# A nanobody against the ribonuclease P protein component

The target is the ribonuclease P protein component from Mycoplasmatota.

Target sequence: MKKRFRVKKSEQIEKIVHTRKMVKNPYFRLYKRENHDLPHFRFAVSVSKKYGKAHERNKVKRQIRAIVAAQTIRKSIDFLIVVSPQTKSLSFAAMQEALCSLLARHNIIEVS

Starting nanobody, numbered sequentially rather than by an antibody scheme: EVQLVESGGGLVQAGGSLRLSCVASGITIDDDIMAWYRQPPGNERDWVATIIDDRELYADSVKGRFTVSRDNAKNTLYLQMNSLEPEDTATYYCWDYDAKIWGQGTLVTVSS

Here is the predicted structure of the unmutated complex.
């Protein structure tokens, strides 16, 4: 995943959560913000410390970035994916299904 | 009933330190996105800091001086405020983005 698609600055991440537009399932919470100044999407991933050790948290972040990279994401959207500890029990395929269901429900991916 | 109760405010000299506490009851906050806001006298409520899992986010005006943290065993959010300036004078509020509740506030006054 190219670095220009990642939200890194604290102020930018706070703007996403400040909108309070959230959808969730048992595995993820998903916040989004329209960002009409950008020609593409950006996102950040957050993982609970209860999920596991640092290397386990980094592994799931990489898996989520791979899932997002495979999707057709709408332009001009910033979004934040918050990972529940319950997600640790999922296979990659189940994780992909759970996350993509939310991305569709929050109108982040193009569905067709 | 679900409540957030702030404490630890008071009068402090410029350059001093205070530690604010926000104790949650009726909910567990250890996975929630939590924030500190402040309202200076006669002004609007401003964002100060947010804690999201493995991230701590700060407004530029407080970076390097303030630290947000969480003690899950005590169900408590903290704000350590160092090198306080008169401009930090405000009522400080705890906010839970997931439960969508505010605390009652605690007054911090920084004298020169």
């Amino acid at each position: 995943m190219k670095k220009r698609f990642r939200v890194k600055k604290s102020e930018q991440i706070e703007k996403i959560v400040h909108t309070r537009k959230m959808v969730k399932n048992p595995y993820f919470r998903l916040y989004k913000r329209e960002n009409h100044d950008l020609p593409h999407f950006r996102f950040a991933v957050s993982v609970s410390k209860k999920y596991g050790k640092a290397h386990e948290r980094n592994k799931v972040k990489r898996q989520i970035r791979a899932i997002v990279a495979a999707q057709t994401i709408r332009k001009s959207i910033d979004f934040l994916i918050v990972v529940s500890p319950q997600t640790k029990s999922l296979s990659f395929a189940a994780m992909q299904e759970a996350l993509c269901s939310l991305l569709a429900r929050h109108n982040i991916i193009e569905v067709s | 009933e679900v409540q957030l109760v702030e404490s630890g405010g008071g009068l402090v000299q410029a350059g001093g330190s205070l530690r604010l506490s926000c104790v949650a009851s009726g909910i567990t906050i250890d996975d929630d996105i939590m924030a500190w806001y402040r309202q200076p006298p006669g002004n609007e409520r401003d964002w100060v800091a947010t804690i999201i899992d493995d991230r701590e986010l700060y407004a530029d005006s407080v970076k390097g001086r303030f630290t947000v943290s969480r003690d899950n065993a005590k169900n408590t959010l903290y704000l350590q405020m160092n090198s306080l300036e008169p401009e930090d004078t405000a009522t400080y509020y705890c906010w839970d983005y997931d439960a969508k509740i505010w605390g009652q506030g605690t007054l911090v006054t920084v004298s020169s």

All structures and outcomes here come from computation, and no affinity has been measured.

## CDR2 and CDR1 against the target's strands and helix

The first mutant changes Asp53 to Val in the binder's CDR2. The aspartate lies along target Ser46, Val47 and Ser48 and hydrogen-bonds to the Val47 backbone. After this substitution, the predicted affinity is higher. Valine gives up the hydrogen bond but keeps those neighbours and reaches target Val82, while binder Asp54 gains a hydrogen bond to Ser46. A nonpolar group probably suits this strand surface better than a partly buried charge, even though binder Asp31 loses its salt bridge to target Lys50. This mutant becomes the parent, the design on which further substitutions are made.

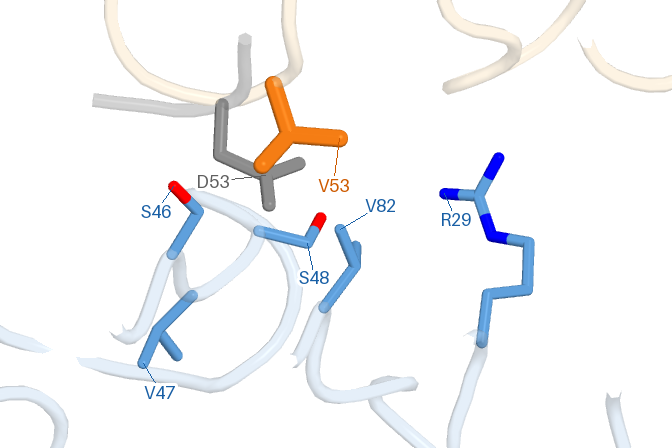
Asp53 to Val near target Ser46, Val47, Ser48 and Val82, with the old side chain gray, the new one orange and target residues blue. Only one of the repeated predictions is pictured each time, with dashes for its possible hydrogen bonds; the text goes by what most predictions agree on, which may be fewer bonds.

Ile33 to Pro alters a CDR1 residue that rests against target Val17 and Tyr31. With proline in place, the binder appears to match the parent in the model. Proline keeps Tyr31 and loses Val17, and a new salt bridge from binder Asp32 to target Arg29 may offset the loss. Ile33 stays.

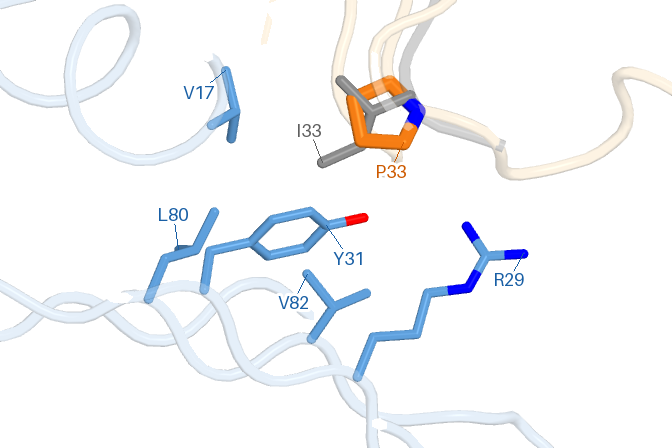
Ile33 to Pro near target Val17, Arg29 and Tyr31.

Leu57 to Asn replaces a CDR2 side chain that touches Ser10 and Glu14 on a target helix. Per the model, binding moves downward from the parent. Asparagine hydrogen-bonds to the side chain and backbone of Ser10 but no longer meets Glu14. Those bonds, which compete with water, probably do not repay the lost coverage of the helix. Leu57 is retained.

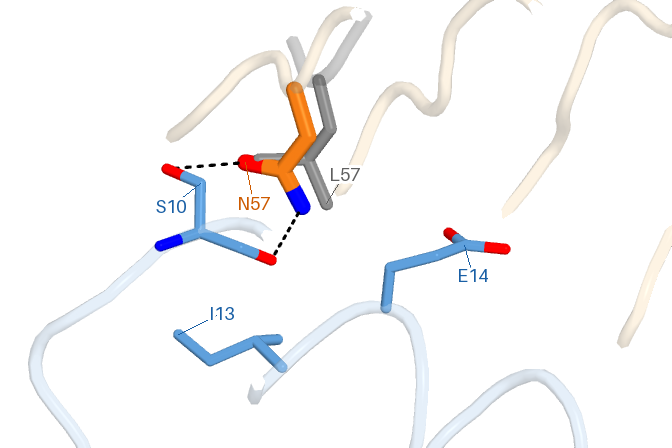
Leu57 to Asn beside target Ser10, Ile13 and Glu14.

## CDR3 and CDR1 around target Val17 and Arg20

Tyr97 to Ala removes a CDR3 ring that hydrogen-bonds to target Glu14 and leans on Val17, His18 and Arg20. The prediction is a binder likely tighter than the parent. Alanine only grazes Val17, but binder Trp95 now reaches that residue and binder Trp47 reaches target Ser10. The tyrosine may have been crowding the helix, so that removing it lets other side chains settle. Ala97 is carried forward.

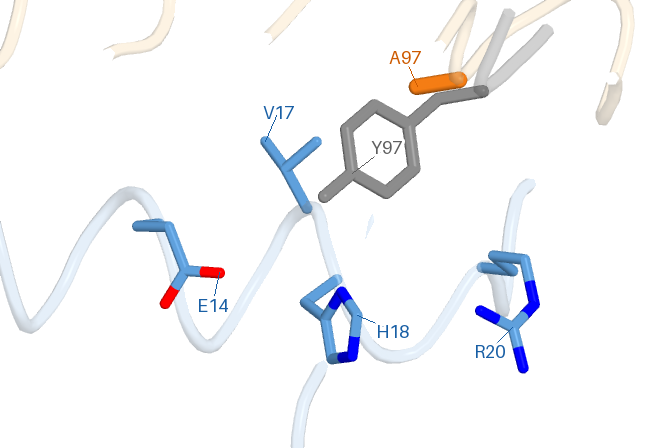
Tyr97 to Ala facing target Glu14, Val17, His18 and Arg20.

Ile33 to Phe puts an aromatic ring where the binder's isoleucine meets target Val17 and Tyr31. After this substitution, the computed affinity is much lower. Phenylalanine keeps both partners and extends to target Leu80 and Val82, while binder Arg55 loses a hydrogen bond to target Ser46. Despite its wider reach, the ring is probably too bulky to fit without disturbing nearby residues. The parent is unchanged.

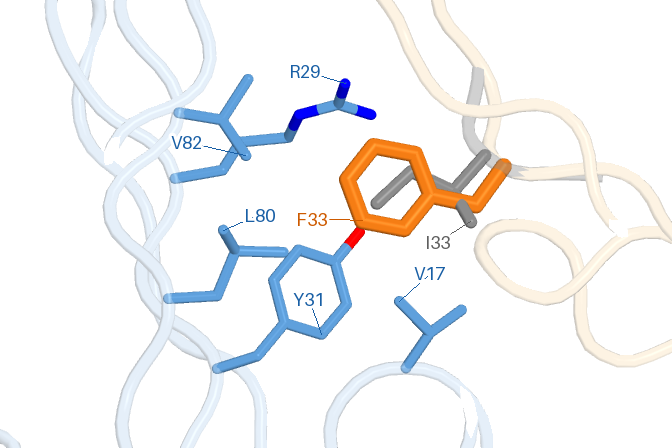
Ile33 to Phe among target Val17, Tyr31, Leu80 and Val82.

Lys100 to Gly removes a CDR3 side chain that only brushes Arg20, in a target loop. With glycine in place, the binder is predicted to outbind the parent. Glycine has just as little contact, but binder Ala97 gains a backbone hydrogen bond to Arg20. Added flexibility may let CDR3 make that bond, and removing a positive charge near the arginine may also help. Gly100 joins the parent.

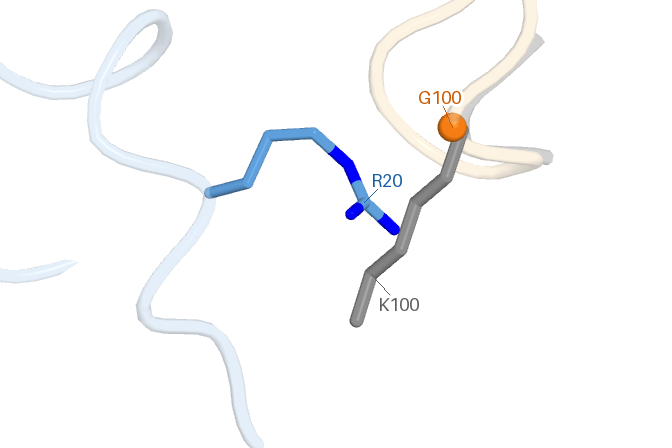
Lys100 to Gly next to target Arg20.

## The Ser10 end of the helix and the CDR1 contact

Tyr58 to Leu changes a CDR2 residue that has only marginal contact with target Ser10. Modelled binding moves neither up nor down. Leucine is equally peripheral, which probably explains the result, and binder Arg55 loses its hydrogen bond to the target's Val45 backbone at no evident cost. Tyr58 stays.

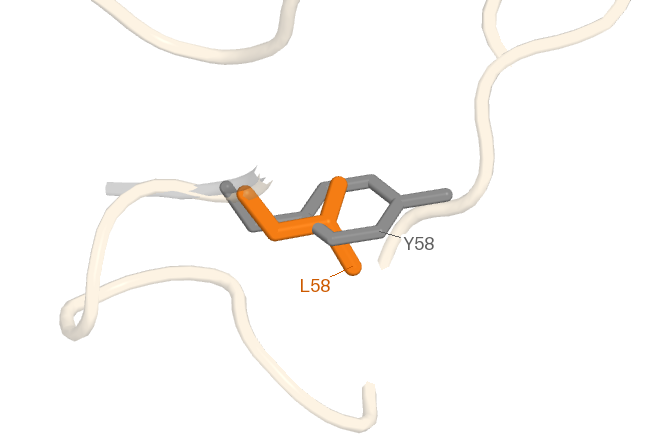
Tyr58 to Leu, with no target residue close enough to be drawn.

Ile33 to Arg brings a charge to the binder's contact with target Val17 and Tyr31. This mutant is expected to bind far more loosely than the parent. The model cannot place it on the target with confidence, so its contacts are unknown. A long, charged side chain is plausibly a poor fit for a confined, largely nonpolar site. The substitution is dropped.

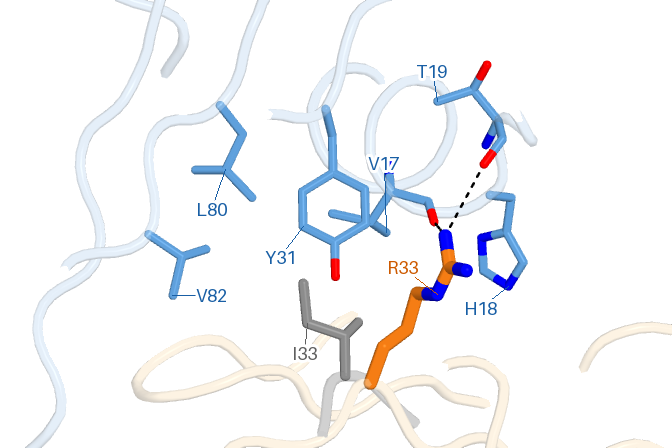
Ile33 to Arg near target Val17, His18, Tyr31, Leu80 and Val82.

Leu57 to Tyr enlarges a binder residue that now sits against target Ser10 and Ile13. After this substitution, the predicted affinity is about the same. Tyrosine covers the same residues, and binder Arg55 again loses its bond to the Val45 backbone. There seems to be room for this ring but no benefit from it, and Leu57 remains.

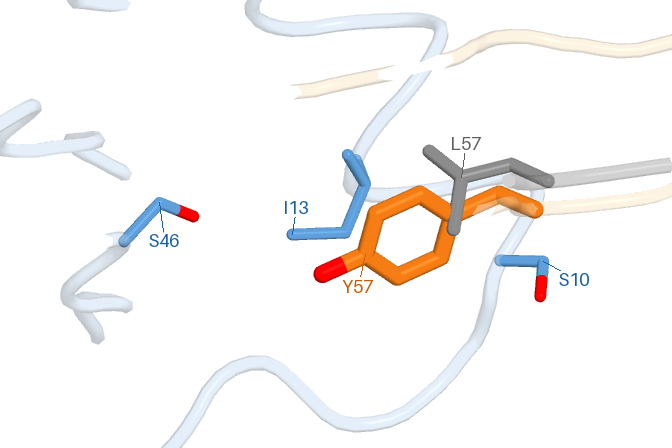
Leu57 to Tyr near target Ser10, Ile13 and Ser46.

Leu57 to Phe places a ring without a hydroxyl at the same contact with target Ser10 and Ile13. With phenylalanine in place, the modelled binder underperforms the parent. The ring touches both residues, while binder Arg55 loses its Val45 bond and is no longer close to the like charge of target Lys61. The tyrosine mutant loses that bond too, so the contacts do not explain why the rings differ. The parent keeps leucine.

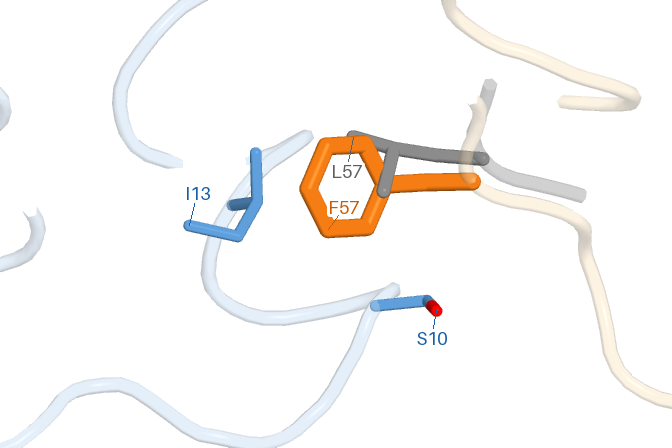
Leu57 to Phe beside target Ser10 and Ile13.

## CDR3 by Arg29 and CDR2 by Ile13

Asp98 to Trp replaces a CDR3 residue that forms a salt bridge with target Arg29 and a hydrogen bond with Tyr31. Per the model, binding holds level with the parent. Tryptophan lies instead against target Met22 and Lys24 and makes a backbone hydrogen bond to Arg20, while binder Trp102 gains contact with target His18. The new contacts seem to roughly balance the lost polar ones. Asp98 is kept.

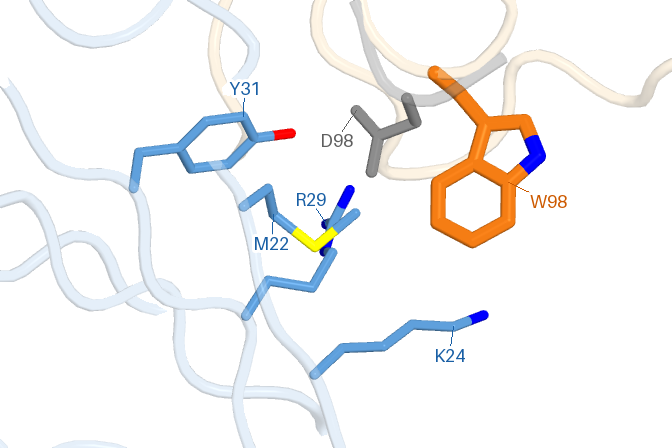
Asp98 to Trp among target Met22, Lys24, Arg29 and Tyr31.

Ile52 to Leu reshapes a CDR2 side chain that just skims target Ser46. The prediction is for tighter binding than the parent's. Leucine lightly touches target Ile13 as well as Ser46. Moving the branch point outward may improve the fit between helix and strand, although such faint contacts explain little. Leu52 is carried forward.

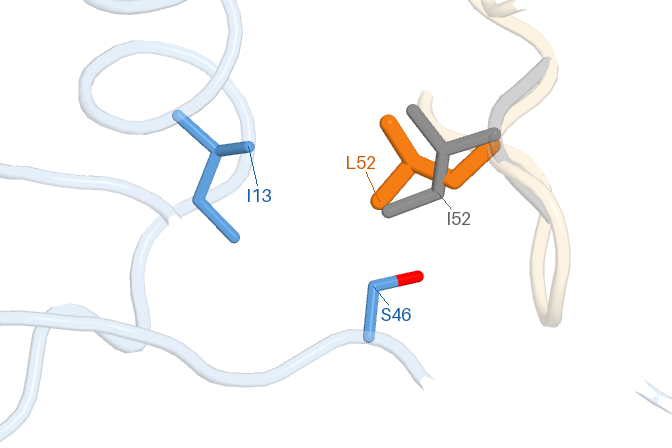
Ile52 to Leu near target Ile13 and Ser46.

Leu57 to Thr shortens the binder side chain that spans target Ser10 and Ile13. After this substitution, the computed affinity is lower. Threonine keeps Ser10 but loses Ile13. Like asparagine, it probably offers too little nonpolar surface to cover the helix, and it is not adopted.

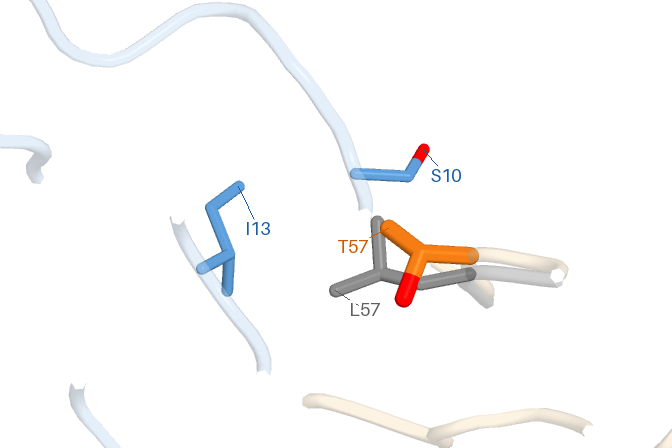
Leu57 to Thr beside target Ser10 and Ile13.

## The helix face at Glu14 and Val17

Ile33 to Leu swaps the binder residue against target Val17 and Tyr31 for its isomer. With leucine in place, the binder is predicted to match the parent. Both contacts persist. Taken with the proline, phenylalanine and arginine mutants, this suggests a site that accepts modest nonpolar side chains of several shapes but not larger residues. Ile33 stays.

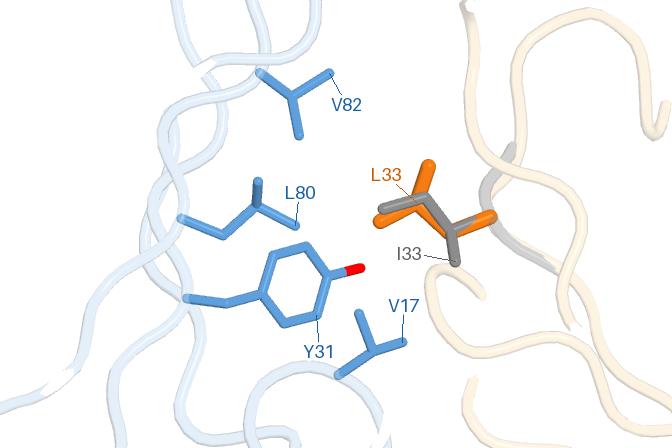
Ile33 to Leu among target Val17, Tyr31, Leu80 and Val82.

Thr50 to Arg lengthens a CDR2 residue that makes only slight contact with target Glu14. Modelled binding moves sharply downward, and no reliable arrangement of the complex emerges. Arginine could in principle pair with the glutamate, but binder Tyr37 and Trp47 already sit around it, so there is probably no room. Thr50 is retained.

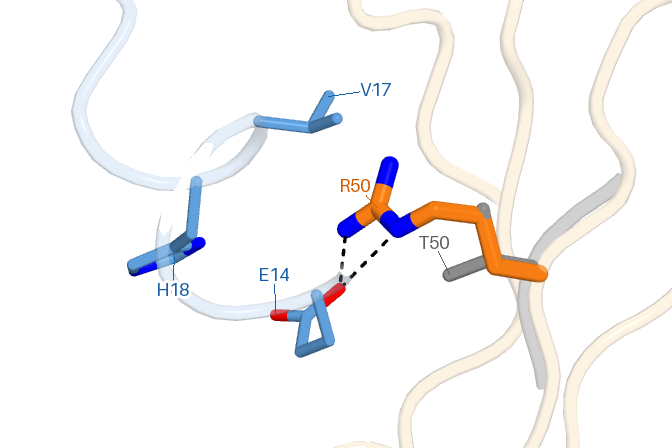
Thr50 to Arg facing target Glu14, Val17 and His18.

Ala97 to Trp puts a large ring at the CDR3 position where alanine now touches target Tyr31. This mutant is expected to be far looser than the parent. Its placement on the target is too uncertain to read contacts from. Since alanine also fares better than tyrosine, space here is likely limited. Ala97 remains.

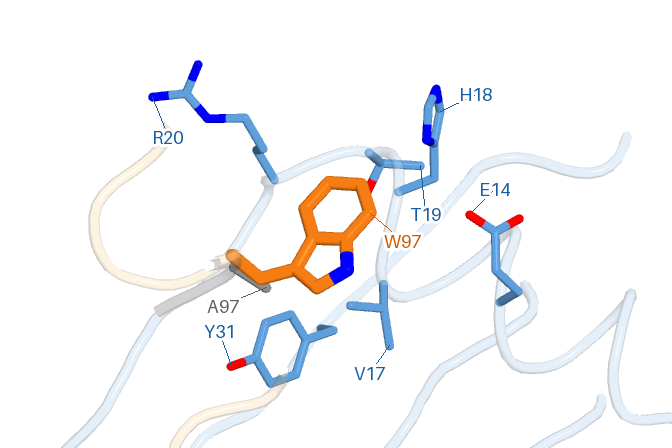
Ala97 to Trp near target Glu14, Val17, His18, Arg20 and Tyr31.

## The resulting complex

The best design combines Asp53 to Val, Tyr97 to Ala, Lys100 to Gly and Ile52 to Leu. It is predicted to bind far better than the starting nanobody, and its interface is modelled with confidence.

Final sequence: EVQLVESGGGLVQAGGSLRLSCVASGITIDDDIMAWYRQPPGNERDWVATILVDRELYADSVKGRFTVSRDNAKNTLYLQMNSLEPEDTATYYCWDADAGIWGQGTLVTVSS

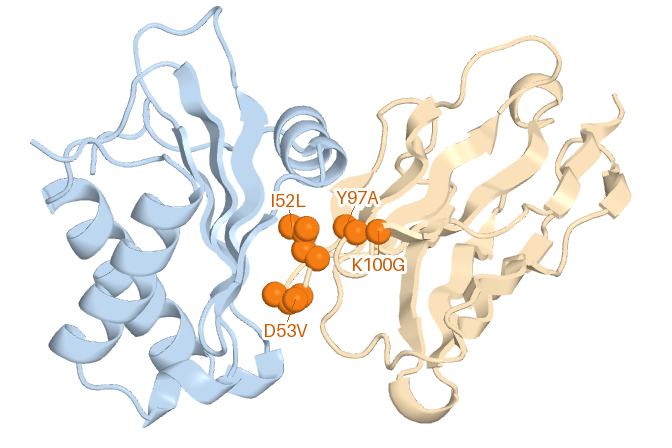
The whole final complex, with the target pale blue, the binder pale orange and side chains that differ from the start as orange spheres.

## What the predictions favor

On the target's strands, the predictions favor a compact nonpolar residue at binder position 53, where valine reaches Val82. Position 33, against target Val17 and Tyr31, suits isoleucine, leucine or proline. Leucine is preferred to isoleucine at 52. Along the helix, leucine at 57 covers target Ser10 and Ile13, and only tyrosine matches it among the replacements tried. In CDR3, small residues are favored: alanine at 97 and glycine at 100.

Binder Tyr37, Trp47, Trp95 and Trp102 supply the aromatic contacts with the helix, and Tyr37 hydrogen-bonds to target Glu14 and His18. Binder Asp30 pairs with target Lys50, and Asp31 and Asp54 hydrogen-bond to target Ser48 and Ser46 respectively. None of these binder residues is varied, so their individual importance is untested. Asp98 pairs with target Arg29, although tryptophan does about as well through different contacts, and position 58 tolerates leucine.

The predictions argue most strongly against bulk in the middle of the interface: phenylalanine or arginine at 33, arginine at 50 and tryptophan at 97. They also disfavor asparagine, threonine and phenylalanine at 57. On this target, fitting the available space appears to matter more than adding contacts or hydrogen bonds.